A tryptophan set in a loop, with a tyrosine and a proline close by, is the landmark of this site on a predicted metal-dependent phosphohydrolase of the HD superfamily, from Pseudomonadota. A neighbouring helix and a second loop complete the surface.

Target sequence: MKARPLTDNALPDARVSADLRYWEATWAGLGVTTAPRQAFDQLRQRYDEPHRAYHTREHLEHCLSLLAGARSQCEHPDEVALALWFHDAIYEPLRSGNEAASADWLVEVARTAGVAETSIARMHALVMATRHDAPVQRHDESILVDIDLAILGAAPERFDAYEAQIRREYRWAPGPIYKAGRARILQAFLDRPAIYVTAMFHRRFEQAARANIARSLARLQR

Starting minibinder: MTVEEFLESGGGGEVKRTIELMIIFYRHWNLPFETLVKYVFQYLSKYFDVDDEDLREYLREKLNE

This is the structural model for those sequences.
Amino acid sequence: MKARPLTDNALPDARVSADLRYWEATWAGLGVTTAPRQAFDQLRQRYDEPHRAYHTREHLEHCLSLLAGARSQCEHPDEVALALWFHDAIYEPLRSGNEAASADWLVEVARTAGVAETSIARMHALVMATRHDAPVQRHDESILVDIDLAILGAAPERFDAYEAQIRREYRWAPGPIYKAGRARILQAFLDRPAIYVTAMFHRRFEQAARANIARSLARLQR
Amino acid sequence: MTVEEFLESGGGGEVKRTIELMIIFYRHWNLPFETLVKYVFQYLSKYFDVDDEDLREYLREKLNE
Repeated sequence: MKARPLTDNALPDARVSADLRYWEATWAGLGVTTAPRQAFDQLRQRYDEPHRAYHTREHLEHCLSLLAGARSQCEHPDEVALALWFHDAIYEPLRSGNEAASADWLVEVARTAGVAETSIARMHALVMATRHDAPVQRHDESILVDIDLAILGAAPERFDAYEAQIRREYRWAPGPIYKAGRARILQAFLDRPAIYVTAMFHRRFEQAARANIARSLARLQR
Repeated sequence: MTVEEFLESGGGGEVKRTIELMIIFYRHWNLPFETLVKYVFQYLSKYFDVDDEDLREYLREKLNE
């Protein structure tokens, strides 16, 4: 009987459904007994948009499932959950400011629901951290960013599917420019001393992510 | 023949749109100018003898619009 693969993150995790029950539980954890139903319905429509291939409900559910295993490490796990719901809420491949627009939407909904301003400020920062363009300031931001990047350390077949999904979202990009742009992004991850900043995610995903990225770069440069 | 002359001639439609898309995505990914020059040069060279300096001036003008 063979041992489980050490780097295989395709092992069954507890899967989280991004459904109304989860949404209501998240808001209850923030002190809001009546979860905003209109925002739930609007987010659901957004994650079903036809231009999305990777940035769909499946991506959100993968992030929430990883959060389930990391909740005890979070200072404010329901803030992280809500930030994950919103972090790709506004997504247009060529739009600048997707993360800022998503963060502003979260702020509007949370403020209307009566969430404390200090909690709102932290959640705004959580969504802004998904820009991946600066070091994070807080522990929950590190967890959220590592969750968002966990796809890089997926099993090779899932990573290759992810790369194809990203290509599909950018299908209007002429081939040579797409390859150059994608290679720039992937090389920036390899240039970091560490892709994942928390010990939990680093131990689980770092080696696989570097292998996946190196393989993709080799194909992009052919 | 200049890049502008070619793009306004019978080769204008699909070729010009492809170059416009290359510029849009060059900006989106903040690529080096030399990368844009390289790939536009390679693309246009399928159609005529491209002068490097002329192409660079054309692209600089487009990037300033």

Every structure and binding effect described here is computed, and none is measured.

The binder's second helix lays Leu21, Met22, Ile24, Phe25, His28 and Trp29 against the target. Asn30 and Leu31 follow in a loop, and Tyr39 reaches in from the third helix. Swaps are always in the 65-residue binder; residues numbered 92 and above are the target's.

## Mutant 1

Problem: What happens on changing methionine 22 to serine and phenylalanine 25 to tyrosine?

Solution: The mutant scores above the start and becomes the current lead. Ser22 only grazes Pro174 and Ile177, which methionine covered. Tyr25 keeps a ring against Leu94, Tyr170, Trp172 and Ala173 but leaves Pro174, which Tyr39 picks up. These contacts do not clearly explain the gain.

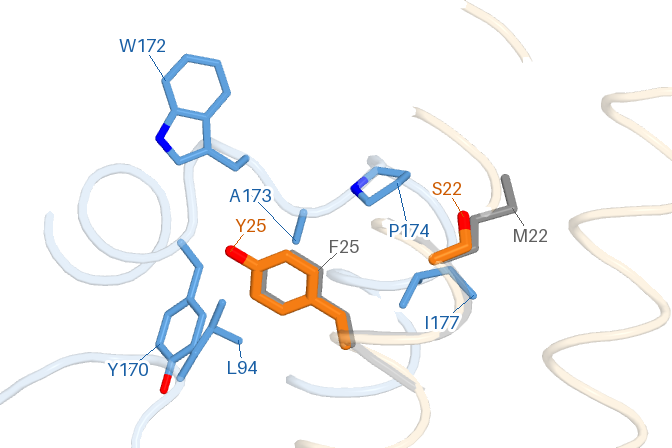
Phenylalanine 25 to tyrosine and methionine 22 to serine, with old side chains gray, new ones orange and target residues, including Trp172 and Pro174, blue. The close-ups each come from a single predicted structure, whose polar contacts are dashed; the text follows the consensus of the predictions, so the two can differ.

## Mutant 2

Problem: How about tyrosine 25 to isoleucine with leucine 31 to alanine?

Solution: Predicted affinity decreases sharply, and no reliable binding arrangement emerges. Branched isoleucine probably cannot replace a flat ring against Tyr170 and Trp172, though shortening the side chain that met Ala180 may also matter.

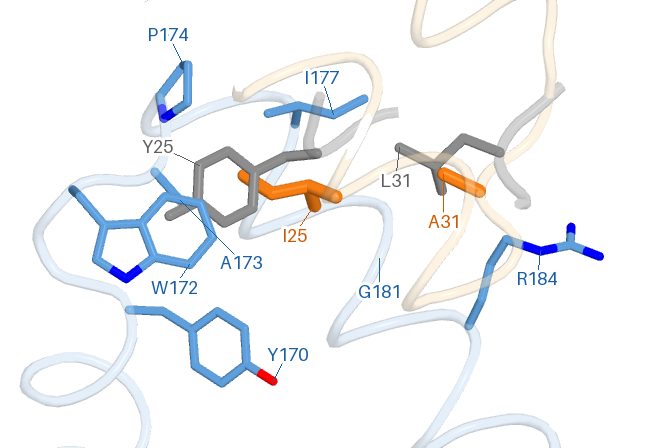
Tyrosine 25 to isoleucine and leucine 31 to alanine, near target Tyr170, Trp172 and Arg184.

## Mutant 3

Problem: And if the same positions turn polar, tyrosine 25 to histidine and leucine 31 to glutamate?

Solution: This pair is predicted to be very harmful, leaving the binder's placement uncertain. Histidine offers a smaller ring, and glutamate brings charge where leucine touched Ala180; either could weaken nonpolar packing.

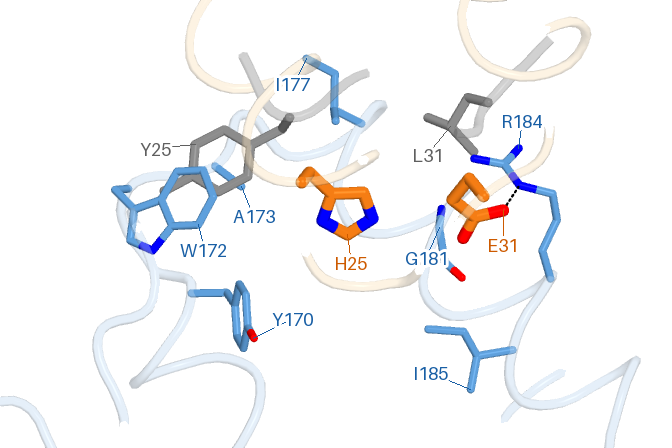
Tyrosine 25 to histidine and leucine 31 to glutamate, near target Tyr170, Ile177 and Arg184.

## Mutant 4

Problem: What follows from isoleucine 24 to leucine and tyrosine 25 to arginine?

Solution: The mutant scores far below the current lead and cannot be positioned with confidence. Both original residues rested on Leu94. Flexible, charged arginine seems a likelier cause than the conservative swap beside it, but the two are not separated.

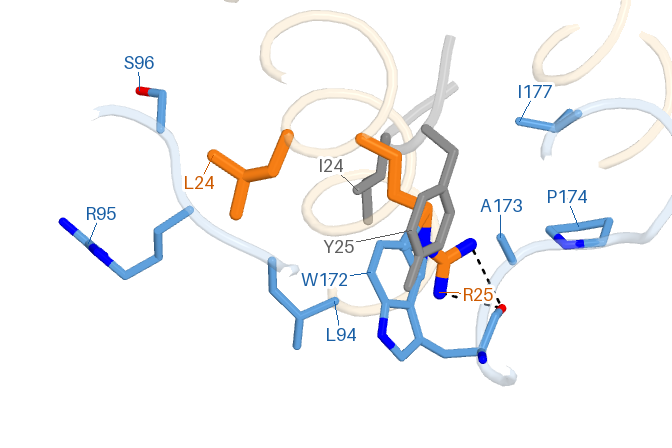
Tyrosine 25 to arginine and isoleucine 24 to leucine, near target Leu94, Arg95 and Trp172.

## Mutant 5

Problem: Do leucine 21 to isoleucine and tryptophan 29 to serine help or hurt?

Solution: They are expected to hurt badly, and the modelled complex is unreliable. Trp29 spanned Tyr170, Ala173, Ile177, Tyr178 and Gly181, a surface serine is presumably too small to cover. Isoleucine may also fit Pro174 differently.

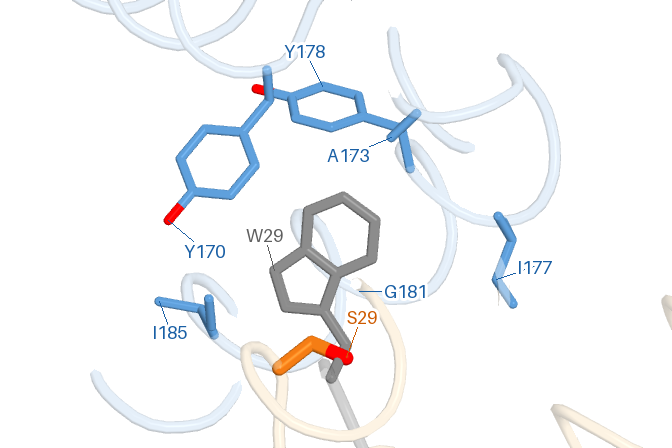
Tryptophan 29 to serine, facing target Tyr170, Ile177 and Tyr178.

## Mutant 6

Problem: Where do leucine 21 to asparagine and leucine 31 to phenylalanine take the design?

Solution: It scores far below the current lead. Asn21 trades packing on Pro174 for a hydrogen bond to the Trp172 backbone, and Phe31 spreads over Ile177, Ala180 and Gly181. Meanwhile Tyr25 and His28 leave Leu94, and His28 loses its hydrogen bond to Tyr170. The new contacts apparently fail to repay those losses.

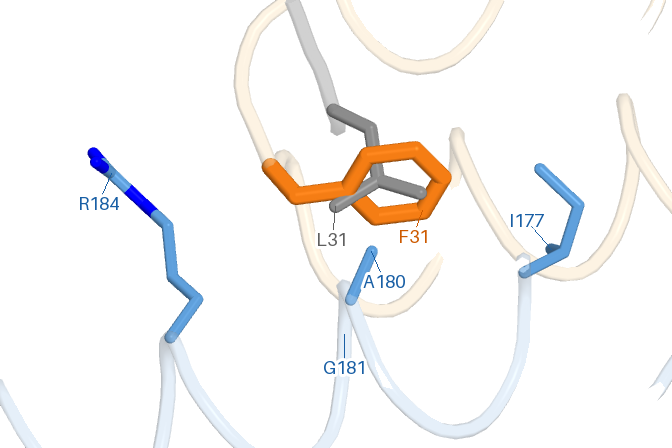
Leucine 31 to phenylalanine, beside target Ile177, Ala180 and Gly181.

## Mutant 7

Problem: Within the binder's loop, what do asparagine 30 to serine and leucine 31 to isoleucine do?

Solution: They are predicted to destabilize the complex. Ser30 makes a backbone hydrogen bond to Arg184, and Ile31 reaches Ile177 and Gly181 as well as Ala180, so the contacts leave the decline unexplained.

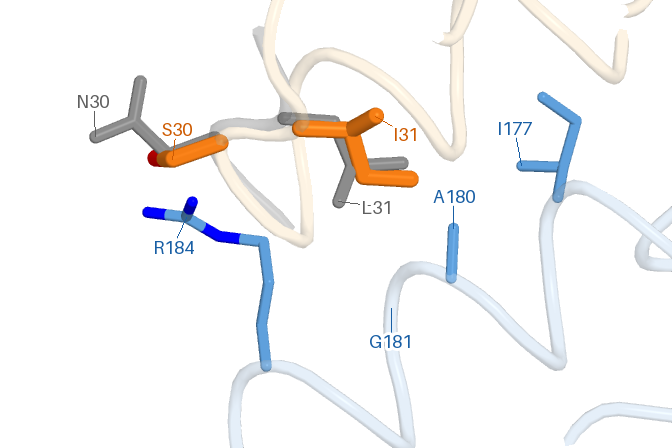
Leucine 31 to isoleucine and asparagine 30 to serine, beside target Ala180 and Arg184.

## Mutant 8

Problem: Earlier in the second helix, what comes of threonine 18 to tyrosine and serine 22 to asparagine?

Solution: Predicted affinity increases, and both swaps join the current lead. Two small residues that scarcely reached the target give way to Tyr18 on Pro174 and Asn22 on Pro174 and Ile177. Tyr25 regains Pro174 as Tyr39 leaves it. Aromatic rings often pack well against proline, although either swap could supply the benefit.

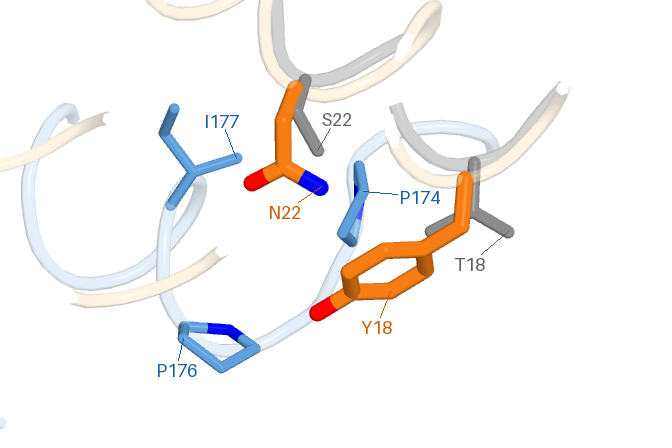
Serine 22 to asparagine and threonine 18 to tyrosine, around target Pro174 and Ile177.

## Mutant 9

Problem: How does leucine 21 to isoleucine fare with tyrosine 39 to glutamine in the third helix?

Solution: The combination is predicted to be very harmful. Ile21 still meets Pro174, but Asn22 loses it. Gln39 retains only Pro176, whereas tyrosine also covered Ile177 and Ala180, suggesting that this nonpolar patch prefers a broad ring.

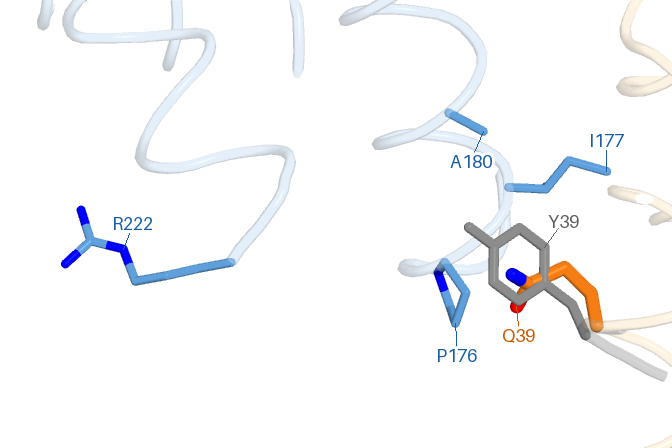
Tyrosine 39 to glutamine, opposite target Pro176, Ile177 and Ala180.

## Mutant 10

Problem: What if the bulk moves, with asparagine 22 to tryptophan and tryptophan 29 to leucine?

Solution: Predicted affinity decreases steeply, with no trustworthy placement of the binder. Trp22 might crowd Pro174 and Ile177, or Leu29 might fit poorly where the large ring lay between Tyr170 and Gly181.

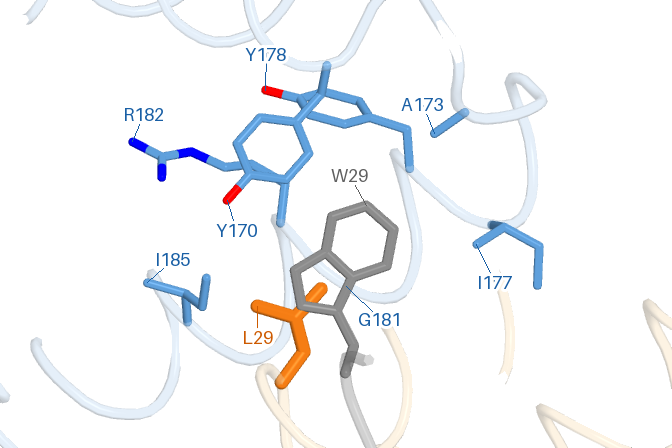
Tryptophan 29 to leucine, among target Tyr170, Tyr178 and Gly181.

## Mutant 11

Problem: What is the effect of histidine 28 to lysine and tyrosine 39 to histidine?

Solution: Together they are predicted to destabilize the complex greatly. Lys28 hydrogen-bonds to the backbone of Arg95 as well as Pro93, but lacks histidine's bond to Tyr170. The smaller His39 misses Ala180, Ile24 leaves Leu94, and Tyr25 leaves Trp172 and Pro174. Lost packing may be responsible, though neither swap is tested alone.

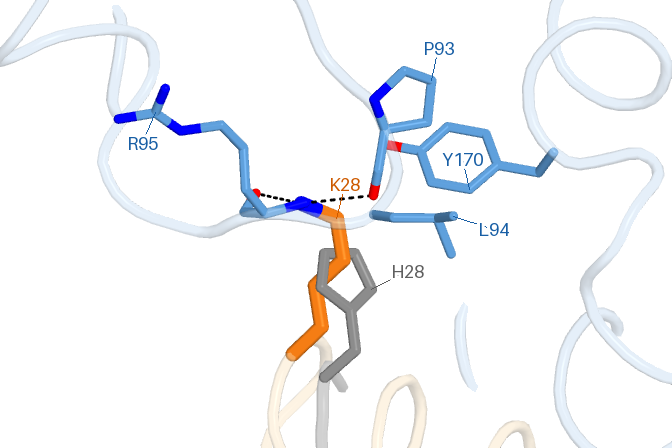
Histidine 28 to lysine, by target Pro93, Arg95 and Tyr170.

## Mutant 12

Problem: How do two amides perform, tyrosine 25 to asparagine and histidine 28 to asparagine?

Solution: They are expected to hurt severely, and no dependable arrangement is found. These short side chains probably cannot bridge Leu94 and Tyr170 as both rings did.

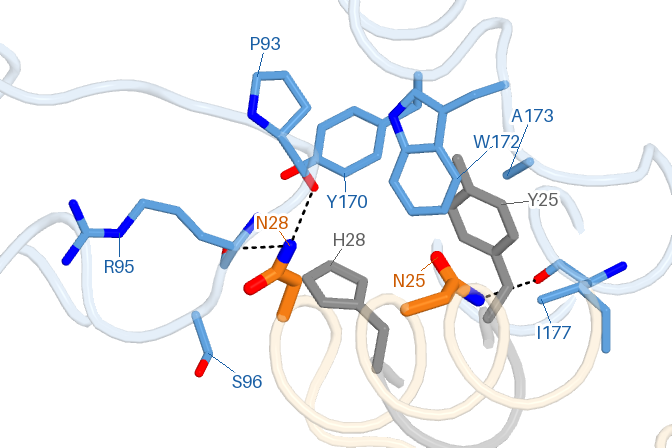
Tyrosine 25 and histidine 28 each to asparagine, near target Pro93, Tyr170 and Trp172.

## Mutant 13

Problem: What happens when histidine 28 to lysine is paired with tryptophan 29 to methionine?

Solution: The pair is predicted to stabilize the complex, and this mutant becomes the current lead. Lys28 again bonds to the Pro93 and Arg95 backbone, whose carbonyls suit its amino group. Met29 merely brushes Tyr170 and Ile185. Tyr25 gives up Leu94 and Pro174 to lie against Tyr178 and hydrogen-bond to its backbone, plausibly using room that tryptophan vacates. Mutant 11 carries the same lysine, so the accompanying swap matters.

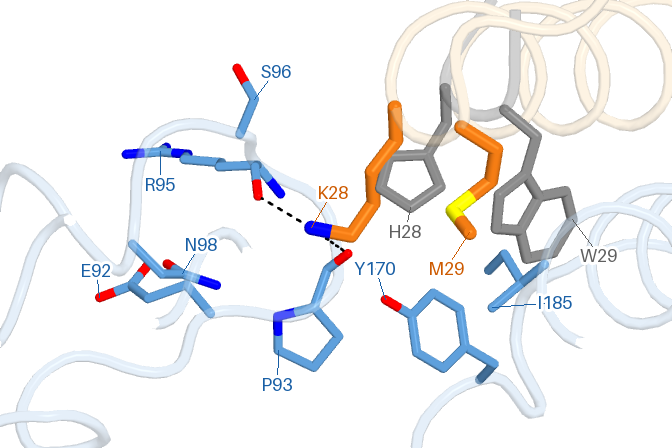
Histidine 28 to lysine and tryptophan 29 to methionine, near target Pro93, Arg95, Tyr170 and Ile185.

## Mutant 14

Problem: Which way do tyrosine 25 to tryptophan and leucine 31 to histidine move the prediction?

Solution: The mutant scores far below the current lead. Trp25 touches the same residues as tyrosine, but its hydrogen bond goes to the backbone of Ile177 instead of Tyr178. His31 bonds to Arg184, while Pro32 loses Arg184 and Asn22 loses Ile177. The larger ring may disturb the fit, but the contacts hardly account for so large a drop.

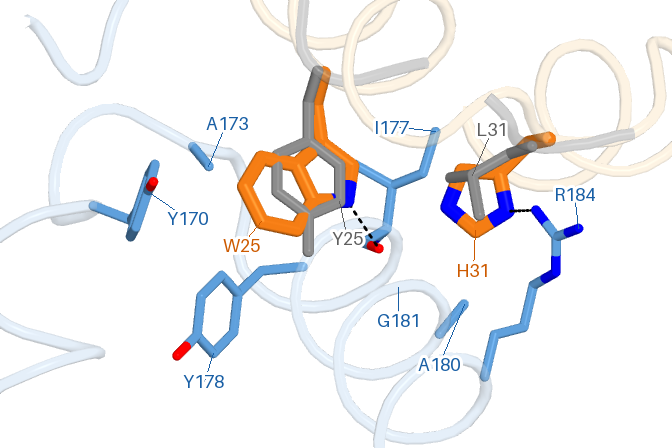
Tyrosine 25 to tryptophan and leucine 31 to histidine, along target Ile177, Tyr178 and Arg184.

## Mutant 15

Problem: What about two new rings, leucine 21 to histidine and lysine 28 to phenylalanine?

Solution: Predicted affinity decreases greatly. His21 adds a hydrogen bond to the Trp172 backbone, and Phe28 lies against Leu94, Arg95, Ser96 and Trp172. Phenylalanine cannot donate lysine's hydrogen bonds, however, which may outweigh the added packing.

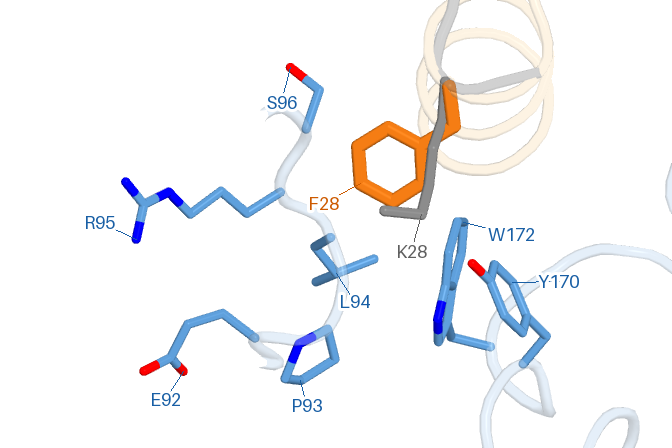
Lysine 28 to phenylalanine, beside target Pro93, Leu94, Arg95 and Trp172.

## Mutant 16

Problem: How do asparagine 22 to phenylalanine and lysine 28 to glutamine compare with the current lead?

Solution: They are predicted to be harmful. Phe22 keeps asparagine's partners, Pro174 and Ile177. Gln28 bonds to the Arg95 backbone but loses Pro93 and Tyr170, suggesting that a shorter, neutral donor only partly replaces lysine.

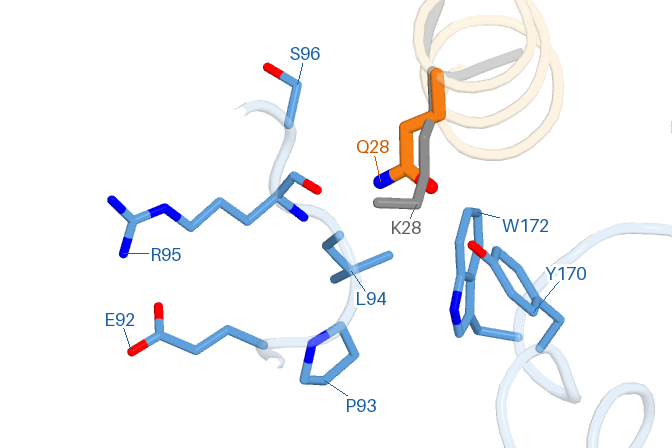
Lysine 28 to glutamine, by target Pro93, Arg95 and Tyr170.

## Mutant 17

Problem: In the third helix, what results from leucine 36 to glutamate and tyrosine 39 to leucine?

Solution: These swaps are expected to hurt. Position 36 stays at the fringe of Ile177. Leu39 holds Pro176 and Ile177 but misses Ala180, as glutamine and histidine did, so reach may matter here; the new charge could also contribute.

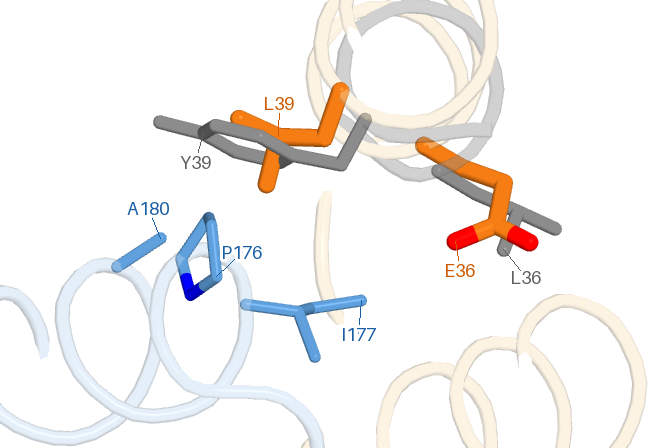
Tyrosine 39 to leucine and leucine 36 to glutamate, opposite target Pro176, Ile177 and Ala180.

## Mutant 18

Problem: What do tyrosine 25 to glycine and lysine 28 to methionine bring?

Solution: They are predicted to destabilize the complex strongly. Glycine surrenders nearly all of tyrosine's packing and its bond to Tyr178, and may loosen the helix. Met28 touches Leu94 and Trp172 without lysine's hydrogen bonds. Met29 now reaches Tyr178 and Gly181, apparently too little to compensate.

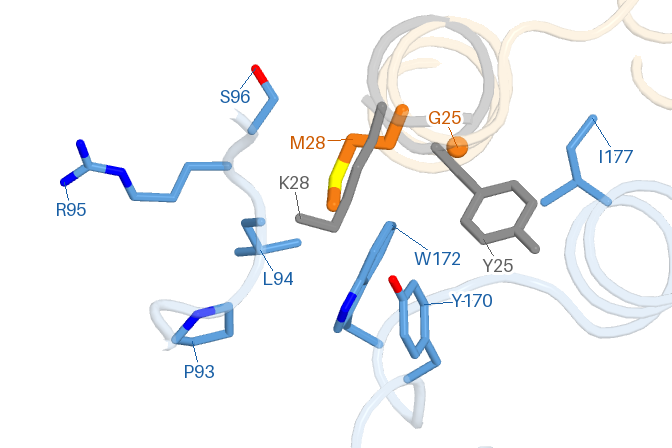
Lysine 28 to methionine and tyrosine 25 to glycine, near target Leu94, Tyr170 and Trp172.

## What this target favors

The best design is mutant 13, which scores far above the start and carries Tyr18, Asn22, Tyr25, Lys28 and Met29.

Final sequence: MTVEEFLESGGGGEVKRYIELNIIYYRKMNLPFETLVKYVFQYLSKYFDVDDEDLREYLREKLNE

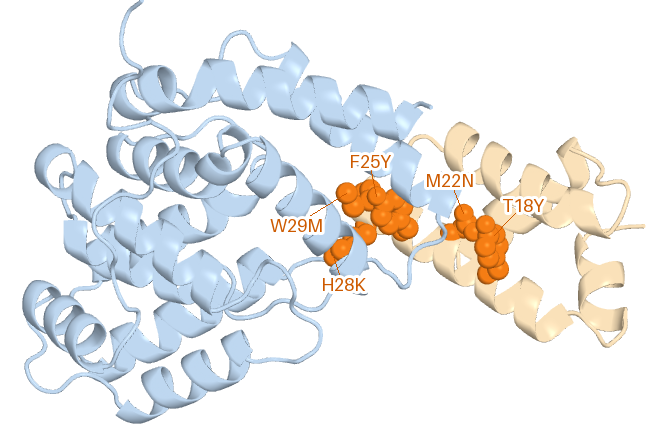
The whole final complex, with the target pale blue, the binder pale orange and side chains that differ from the start as orange spheres.

Because the swaps come in pairs, preferences at single positions are inferences. The predictions favor tyrosine at binder position 25, packed among Tyr170, Trp172 and Ile177 and bonded to the Tyr178 backbone. At 28 they favor a long hydrogen-bond donor for the Pro93 and Arg95 backbone, specifically lysine accompanied by methionine at 29.

Around that centre, they favor Tyr18, Leu21 and Asn22 enclosing Pro174, Ile24 against Leu94 and Trp172, leucine at 31 against the target's helix, and tyrosine at 39 spanning Pro176, Ile177 and Ala180. They disfavor small, aliphatic or charged residues at 25, as well as histidine or tryptophan there, along with nonpolar or shorter amide side chains at 28 and smaller ones at 39. Every mutant that replaces Leu21 or Leu31 scores below the lead it comes from, even when it adds contacts.